# Antibody Fv substitutions against an HPr family phosphocarrier protein

The target was an HPr family phosphocarrier protein from Bacillota.

Target sequence: MVEEKVVLDNDIGLMGRPAANFIQTAKKFLADVYLERDHKVFNGKSIMSVLSMGAGKGAKFTLRTDGPDEKEALEALLTYLKHDITLY

Starting heavy (HC) and light (LC) chains, each numbered sequentially: VH: EVQLVESGGGLVQPGGSLRLSCAASGFTYKYPRIHWVRQAPGKGLEWVASIKPAIGRTSYADSVKGRFTISADTSKNTAYLQMNSLRAEDTAVYYCARQDRYVRRYGDDNDKEKYYWGQGTLVTVSS VL: DIQMTQSPSSLSASVGDRVTITCRASQSISNYLAWYQQKPGKAPKLLIYSASNLQSGVPSRFSGSRSGTDFTLTISSLQPEDFATYYCQQLYNPPLTFGQGTKVEIK

Backbone model:
Amino acid sequence: MVEEKVVLDNDIGLMGRPAANFIQTAKKFLADVYLERDHKVFNGKSIMSVLSMGAGKGAKFTLRTDGPDEKEALEALLTYLKHDITLY
Amino acid sequence: EVQLVESGGGLVQPGGSLRLSCAASGFTYKYPRIHWVRQAPGKGLEWVASIKPAIGRTSYADSVKGRFTISADTSKNTAYLQMNSLRAEDTAVYYCARQDRYVRRYGDDNDKEKYYWGQGTLVTVSS
Amino acid sequence: DIQMTQSPSSLSASVGDRVTITCRASQSISNYLAWYQQKPGKAPKLLIYSASNLQSGVPSRFSGSRSGTDFTLTISSLQPEDFATYYCQQLYNPPLTFGQGTKVEIK
Repeated sequence: MVEEKVVLDNDIGLMGRPAANFIQTAKKFLADVYLERDHKVFNGKSIMSVLSMGAGKGAKFTLRTDGPDEKEALEALLTYLKHDITLY
Repeated sequence: EVQLVESGGGLVQPGGSLRLSCAASGFTYKYPRIHWVRQAPGKGLEWVASIKPAIGRTSYADSVKGRFTISADTSKNTAYLQMNSLRAEDTAVYYCARQDRYVRRYGDDNDKEKYYWGQGTLVTVSS
Repeated sequence: DIQMTQSPSSLSASVGDRVTITCRASQSISNYLAWYQQKPGKAPKLLIYSASNLQSGVPSRFSGSRSGTDFTLTISSLQPEDFATYYCQQLYNPPLTFGQGTKVEIK
């Protein structure tokens, strides 16, 4: 399992289309995806779970991936969150 | 100091049900993988089911899909295997195993795991 | 589904012998392979995780290696306590299949 901390910088955070695109990226990988915010854990491959996290602009959370391609999954999702989320 | 204890095995007729429990104590790692592994008398090891309790992700062997359900109650540090529609071929010792694959920062290459096994509980499906 | 073909199914050996057990995966599983030892009436015990990493408390005479989809457990000098059944298991993707086992017996 690998992890990294995230701070969202886009206007609406991880909701709406940014959340849908995050899920689409996450589903390309075998690894399971965990999001942790405020001591609660969310399934990063479930749109309902990600939306329930309620992560707006400036939200801080930990991204974790667990599986055979966990490093590749984490890198792709970090790239999305840091760079591609603003291209929405 | 860490311990896994299986319970709930016994004698049951074909078509019956049993619920196995795996009680964990002394563990601090938050992201375990819990496995049920069975061994029929005089046979090899067979993987049955797994759960990642933190996200509720489950998986099953084809031989048990639709009949067995793995679950976990994280507040009790306990995993369960609900076994329905039992058959003679389900007769085995059922082991609980816990896999703790420790979390690391991206770029840290120090991969570390711990594996733990319970002592097993016998399930006999017989007329 | 990933098949794990373990060989031999049994072997006889003397104390001090070098013992080699192999598992072949039907597809790439990277290094996600474990080796277990099991004695009669006992739960399995982890020997090797991630193909080559020796578990804490396991004697250094045990070693694991990988070449592509071929995995090897080696006991460099067999001891009396090593007479047991050995299993490999792939931990890459469900179903998390075991090899058929190798029984190591006294010659």

All structures and outcomes here were computed, with a prediction model's score judging each trial in place of an experiment.

## Trial 1: HC Y31W + HC R101D

This pair gave a large predicted loss against the starting design. In CDR-H1, HC Y31 had rested against target M1, Y34, V41 and R64, hydrogen bonding to E36 and R64. In CDR-H3, HC R101 had formed salt bridges with target D66 and E70. The variant could not be placed reliably, but aspartate would plausibly repel those acids, and tryptophan lacks tyrosine's hydroxyl.

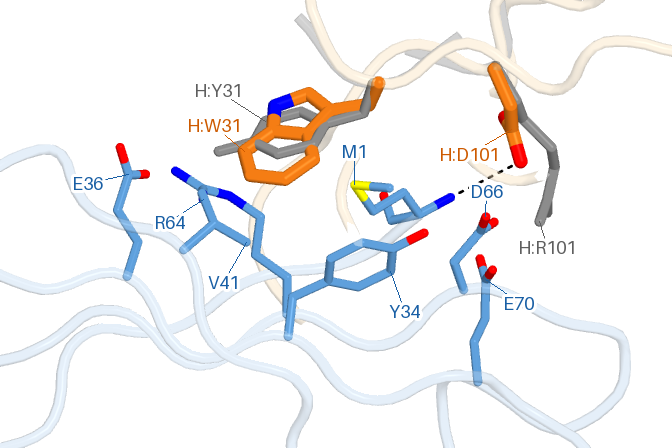
HC Y31W + HC R101D near target Y34, R64, D66 and E70, with old side chains gray, new ones orange and target residues blue. These views use one predicted model apiece and draw its polar contacts as dashes; some don't hold up in repeat predictions, and the text doesn't count them.

## Trial 2: HC Y29R + HC R105G

The variant was far inferior by the score. HC Y29 had only grazed target M1, while HC R105 had lain against target E3 and paired with E4. No dependable model of the complex emerged. Glycine may have loosened CDR-H3 as well as removing a charge, though either substitution could have been responsible.

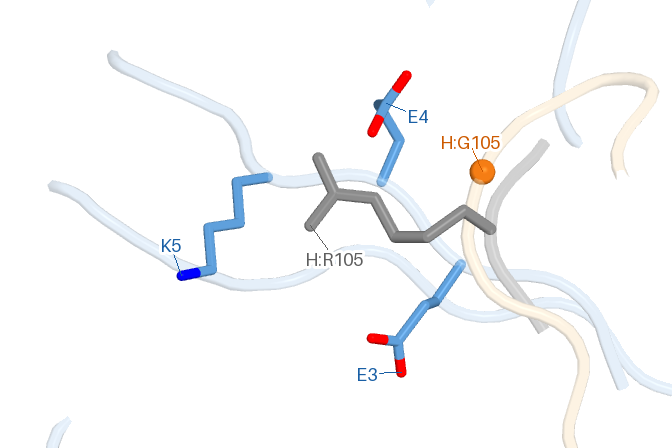
HC R105G beside target E3, E4 and K5.

## Trial 3: HC I55M + HC R104Y

Together these were predicted to be severely damaging. HC I55, in CDR-H2, had sat on target strand residues D32, Y34 and N43. HC R104 had made backbone hydrogen bonds with target M1 and E3 and a salt bridge with E70. Tyrosine cannot supply that charge, and methionine is floppier than isoleucine, but the binding geometry was too uncertain to test either explanation.

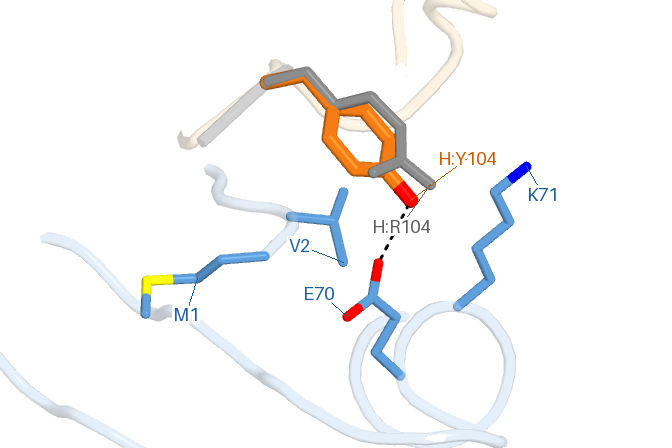
HC R104Y near target M1, V2, E70 and K71.

## Trial 4: HC V103I + HC Y106R

The result was a predicted gain, and this became the working design. HC I103 kept valine's contacts with target M1, E3 and R64. HC Y106 had touched target helix residues K71 and L74 and hydrogen bonded to E75. Arginine retained the backbone bond to E3, lay along L74 and L78, and formed salt bridges with E4 and E75. A long cation seemed to suit this greasy patch flanked by acids, although it approached target K82 and HC R105 lost its own pairing with E4.

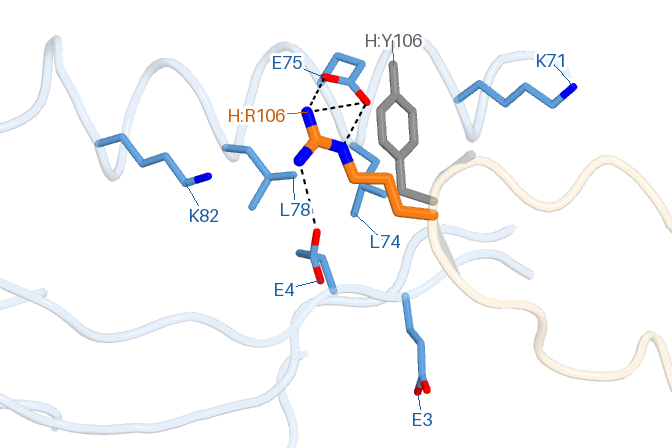
HC Y106R among target E4, L74, E75 and L78.

## Trial 5: HC I103V + HC D108S

A large predicted loss followed. Valine at HC 103 still touched target M1 and E3 but no longer R64. Neither residue at HC 108 contacted the target consistently, so any effect there was presumably indirect. Since valine had reached R64 in the starting design, the contacts explained the drop only partly.

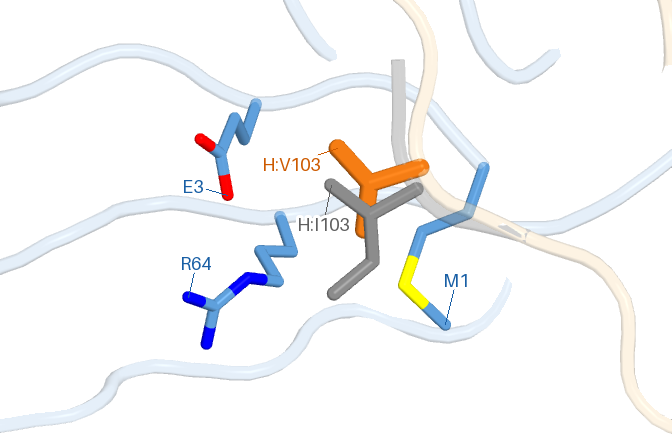
HC I103V beside target M1, E3 and R64.

## Trial 6: HC R104H + HC R105Y

By the score, this fell far below the working design. HC H104 preserved the backbone bonds to target M1 and E3 but gave up the E70 salt bridge. HC Y105 leaned on E3, which arginine had by then only brushed. Next door, HC R106 lost its backbone bond to E3, suggesting a disturbed fit along the target's first strand.

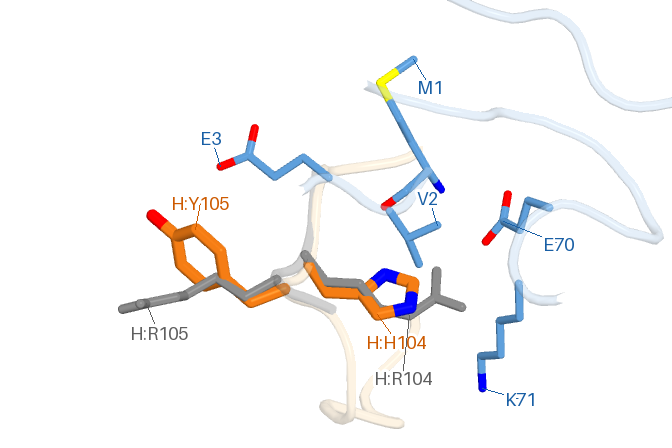
HC R104H + HC R105Y near target M1, V2, E3 and E70.

## Trial 7: HC R57K + HC R101K

These substitutions were predicted to be tolerated, with no clear change, and were not carried forward. Lysine at HC 57, in CDR-H2, kept arginine's salt bridge with target D32. HC K101 held target D66 but released E70. Keeping the positive charges was apparently sufficient.

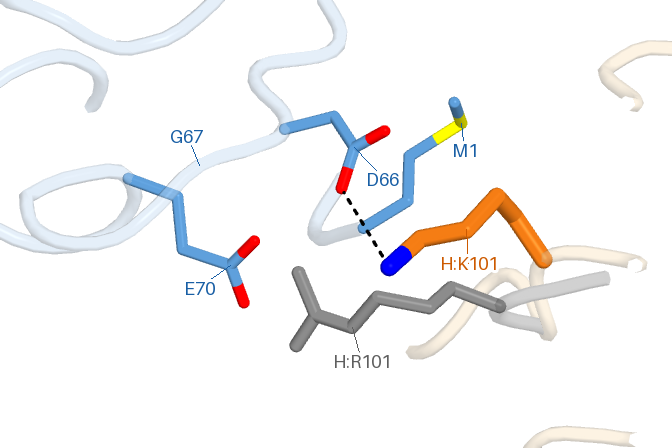
HC R101K near target D66 and E70.

## Trial 8: HC K52R + HC I103M

This combination was predicted to be strongly damaging. HC K52 had paired with target D32 and D66 and hydrogen bonded to the D66 backbone, whereas arginine retained only D32. HC A54 also came away from target Y34. HC M103 touched the same residues as isoleucine, so the visible disruption lay in CDR-H2, perhaps from the bulkier guanidinium, though methionine could have contributed.

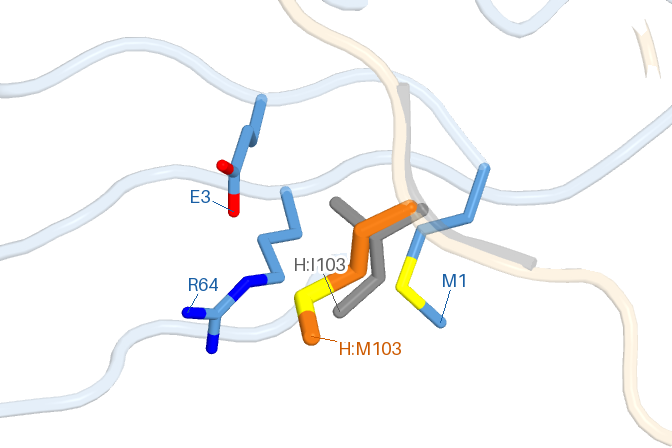
HC I103M against target M1, E3 and R64.

## Trial 9: HC R33Y + HC R57Y

The two tyrosines brought a large predicted loss. HC R33, in CDR-H1, had formed a salt bridge with target D66, and HC R57 one with D32. The model found no convincing arrangement afterward. Removing two cations from this acidic face was a plausible cause, as was the added ring bulk.

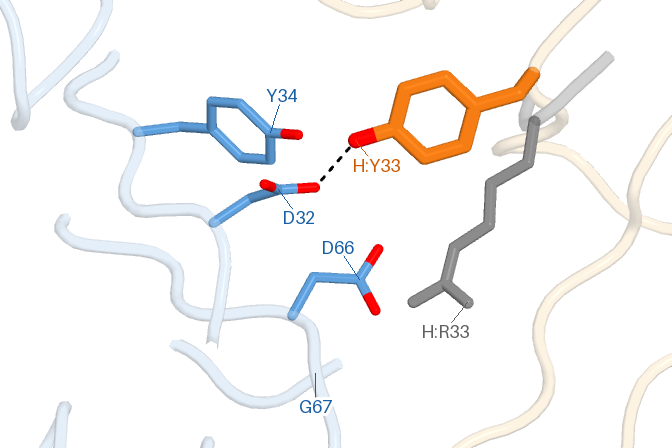
HC R33Y near target D32, Y34 and D66.

## Trial 10: HC I103A + HC R106Y

This design was markedly inferior by the score. Alanine at HC 103 fell short of target R64. Tyrosine at HC 106 returned to target K71 and L74, surrendering L78, the E3 backbone bond and the salt bridges with E4 and E75. HC R105 regained E4, evidently without compensating.

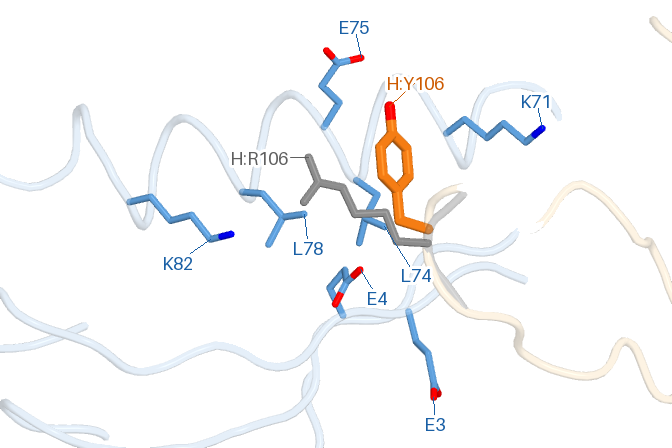
HC R106Y among target E4, K71, L74 and E75.

## Trial 11: HC Q99H + LC S30R

The pair was predicted to be advantageous and entered the working design. HC 99, in CDR-H3, made no lasting target contact before or after. In CDR-L1, serine had also been unengaged, but LC R30 reached the backbone of target loop residue P68 and formed a salt bridge with helix residue E72. That added reach was the likelier explanation, although LC Y32 lost a hydrogen bond to the target G67 backbone.

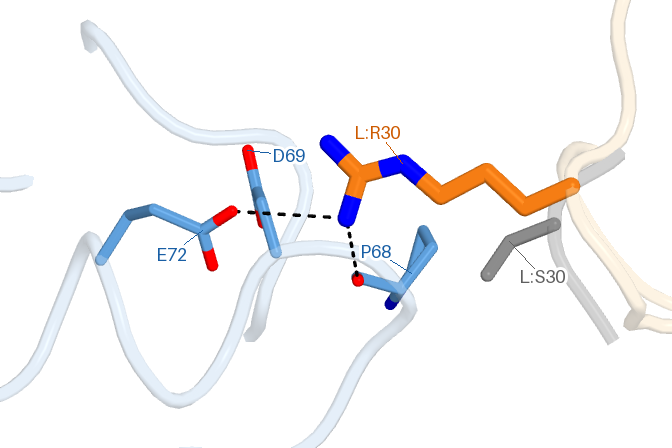
LC S30R beside target P68, D69 and E72.

## Trial 12: HC R104K + LC R30G

Here the outcome was a predicted loss. HC K104 maintained the backbone bonds but missed target E70 while staying near the like-charged K71, so charge alone did not reproduce arginine's contacts. LC G30 let go of target P68 and E72. LC Y32 recovered its G67 bond, which apparently did not offset these losses.

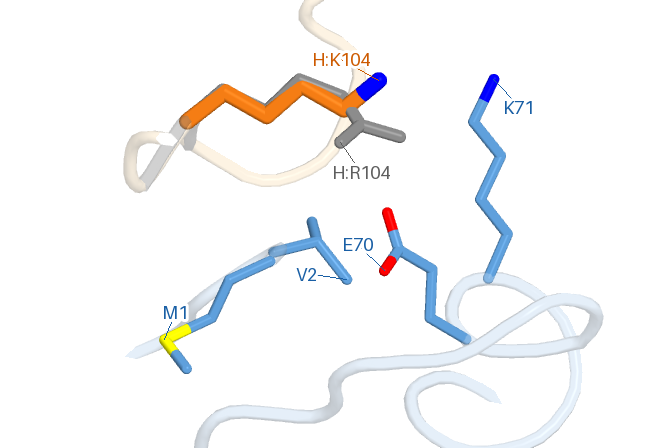
HC R104K near target V2, E70 and K71.

## Trial 13: HC R57I + LC Y32W

This variant was superior by the score and became the working design. In CDR-L1, tryptophan traded tyrosine's hydrogen bond to the target P68 backbone for broader packing over G67 and P68, an exposed turn that could suit a flat ring. HC I57 only skimmed target N43, abandoning the D32 salt bridge but also removing a positive charge near K45. HC K52 lost its bonds to target D66. Better packing or reduced repulsion may have outweighed the missing polar contacts.

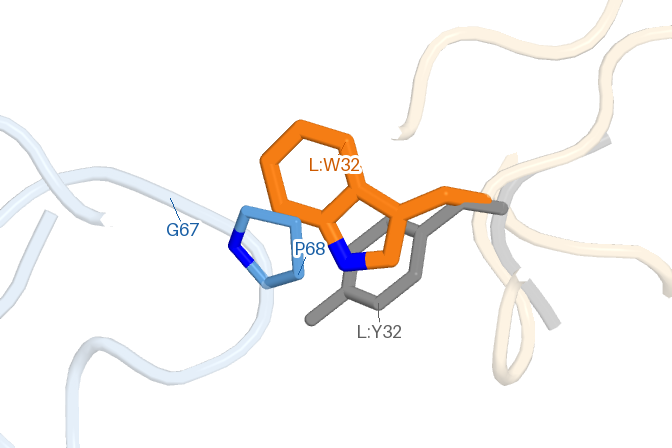
LC Y32W over target G67 and P68.

## Trial 14: HC R33I + LC R30V

These substitutions were predicted to be damaging. HC R33 had gripped target D66 through both a salt bridge and a hydrogen bond to its backbone, while isoleucine scarcely reached it. LC V30 lost target P68 and E72 altogether. Short nonpolar side chains seemed poor replacements, even though HC R105 gained a salt bridge with target E3.

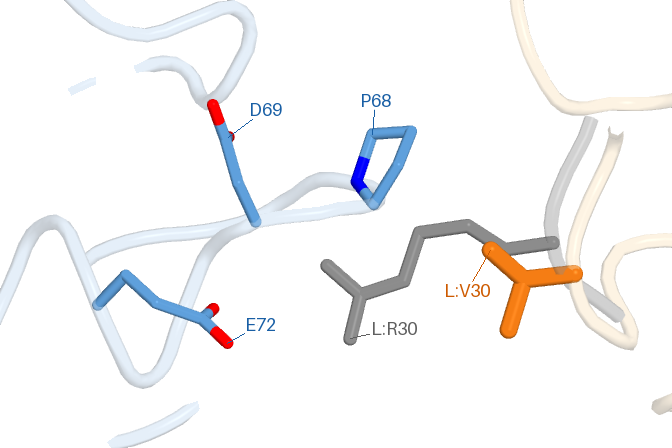
LC R30V near target P68, D69 and E72.

## Trial 15: HC Y31G + HC R106H

The predicted loss was large. Glycine at HC 31 left only a faint touch on target M1, forfeiting Y34, V41 and the R64 hydrogen bond. HC H106 kept the E3 backbone bond and contact with target E4 and L74, but, being shorter and mostly neutral, lost L78 and both salt bridges.

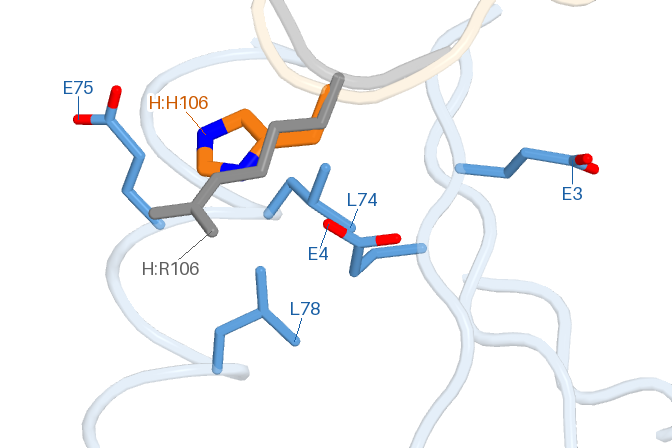
HC R106H near target E4, L74, E75 and L78.

## The resulting design

The best design came from trial 13 and carried HC R57I + HC Q99H + HC V103I + HC Y106R + LC S30R + LC Y32W. It was far superior to the start by the score, with a confidently modelled interface.

Final sequences: VH: EVQLVESGGGLVQPGGSLRLSCAASGFTYKYPRIHWVRQAPGKGLEWVASIKPAIGITSYADSVKGRFTISADTSKNTAYLQMNSLRAEDTAVYYCARHDRYIRRRGDDNDKEKYYWGQGTLVTVSS VL: DIQMTQSPSSLSASVGDRVTITCRASQSIRNWLAWYQQKPGKAPKLLIYSASNLQSGVPSRFSGSRSGTDFTLTISSLQPEDFATYYCQQLYNPPLTFGQGTKVEIK

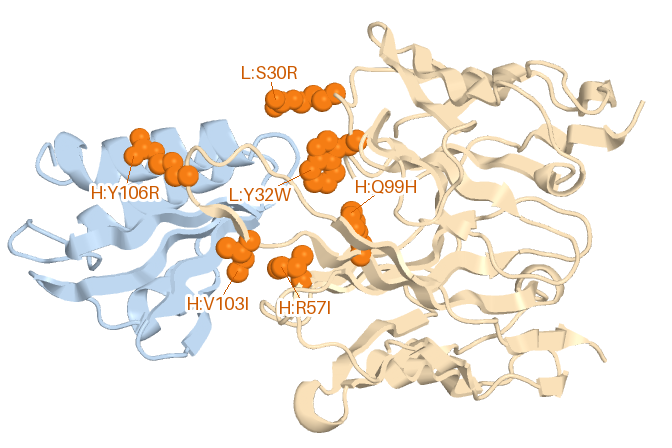
The final complex, with the target pale blue, the binder pale orange and side chains differing from the start as orange spheres.

## What this target wants from a binder

The predictions favored a CDR-H3 that hydrogen bonded backbone to backbone with target M1 and E3, surrounded by cations reaching the target's acids. Arginine was preferred at HC 104 for E70, HC 106 for E4 and E75, HC 33 for D66, and LC 30 for E72. Lysine was favored at HC 52 against target D32, and either cation served at HC 101. HC 57 did not need a charge.

The favored packing came from HC Y31, A54 and I55 around target Y34, HC I103 against M1, E3 and R64, and LC W32 and Y92 around P68.

The models argued against an acid facing target D66 and E70, against shrinking HC 31 or HC 103, and against swapping the key arginines for rings or short side chains. Because every trial changed two residues, these preferences for individual positions remained inferences.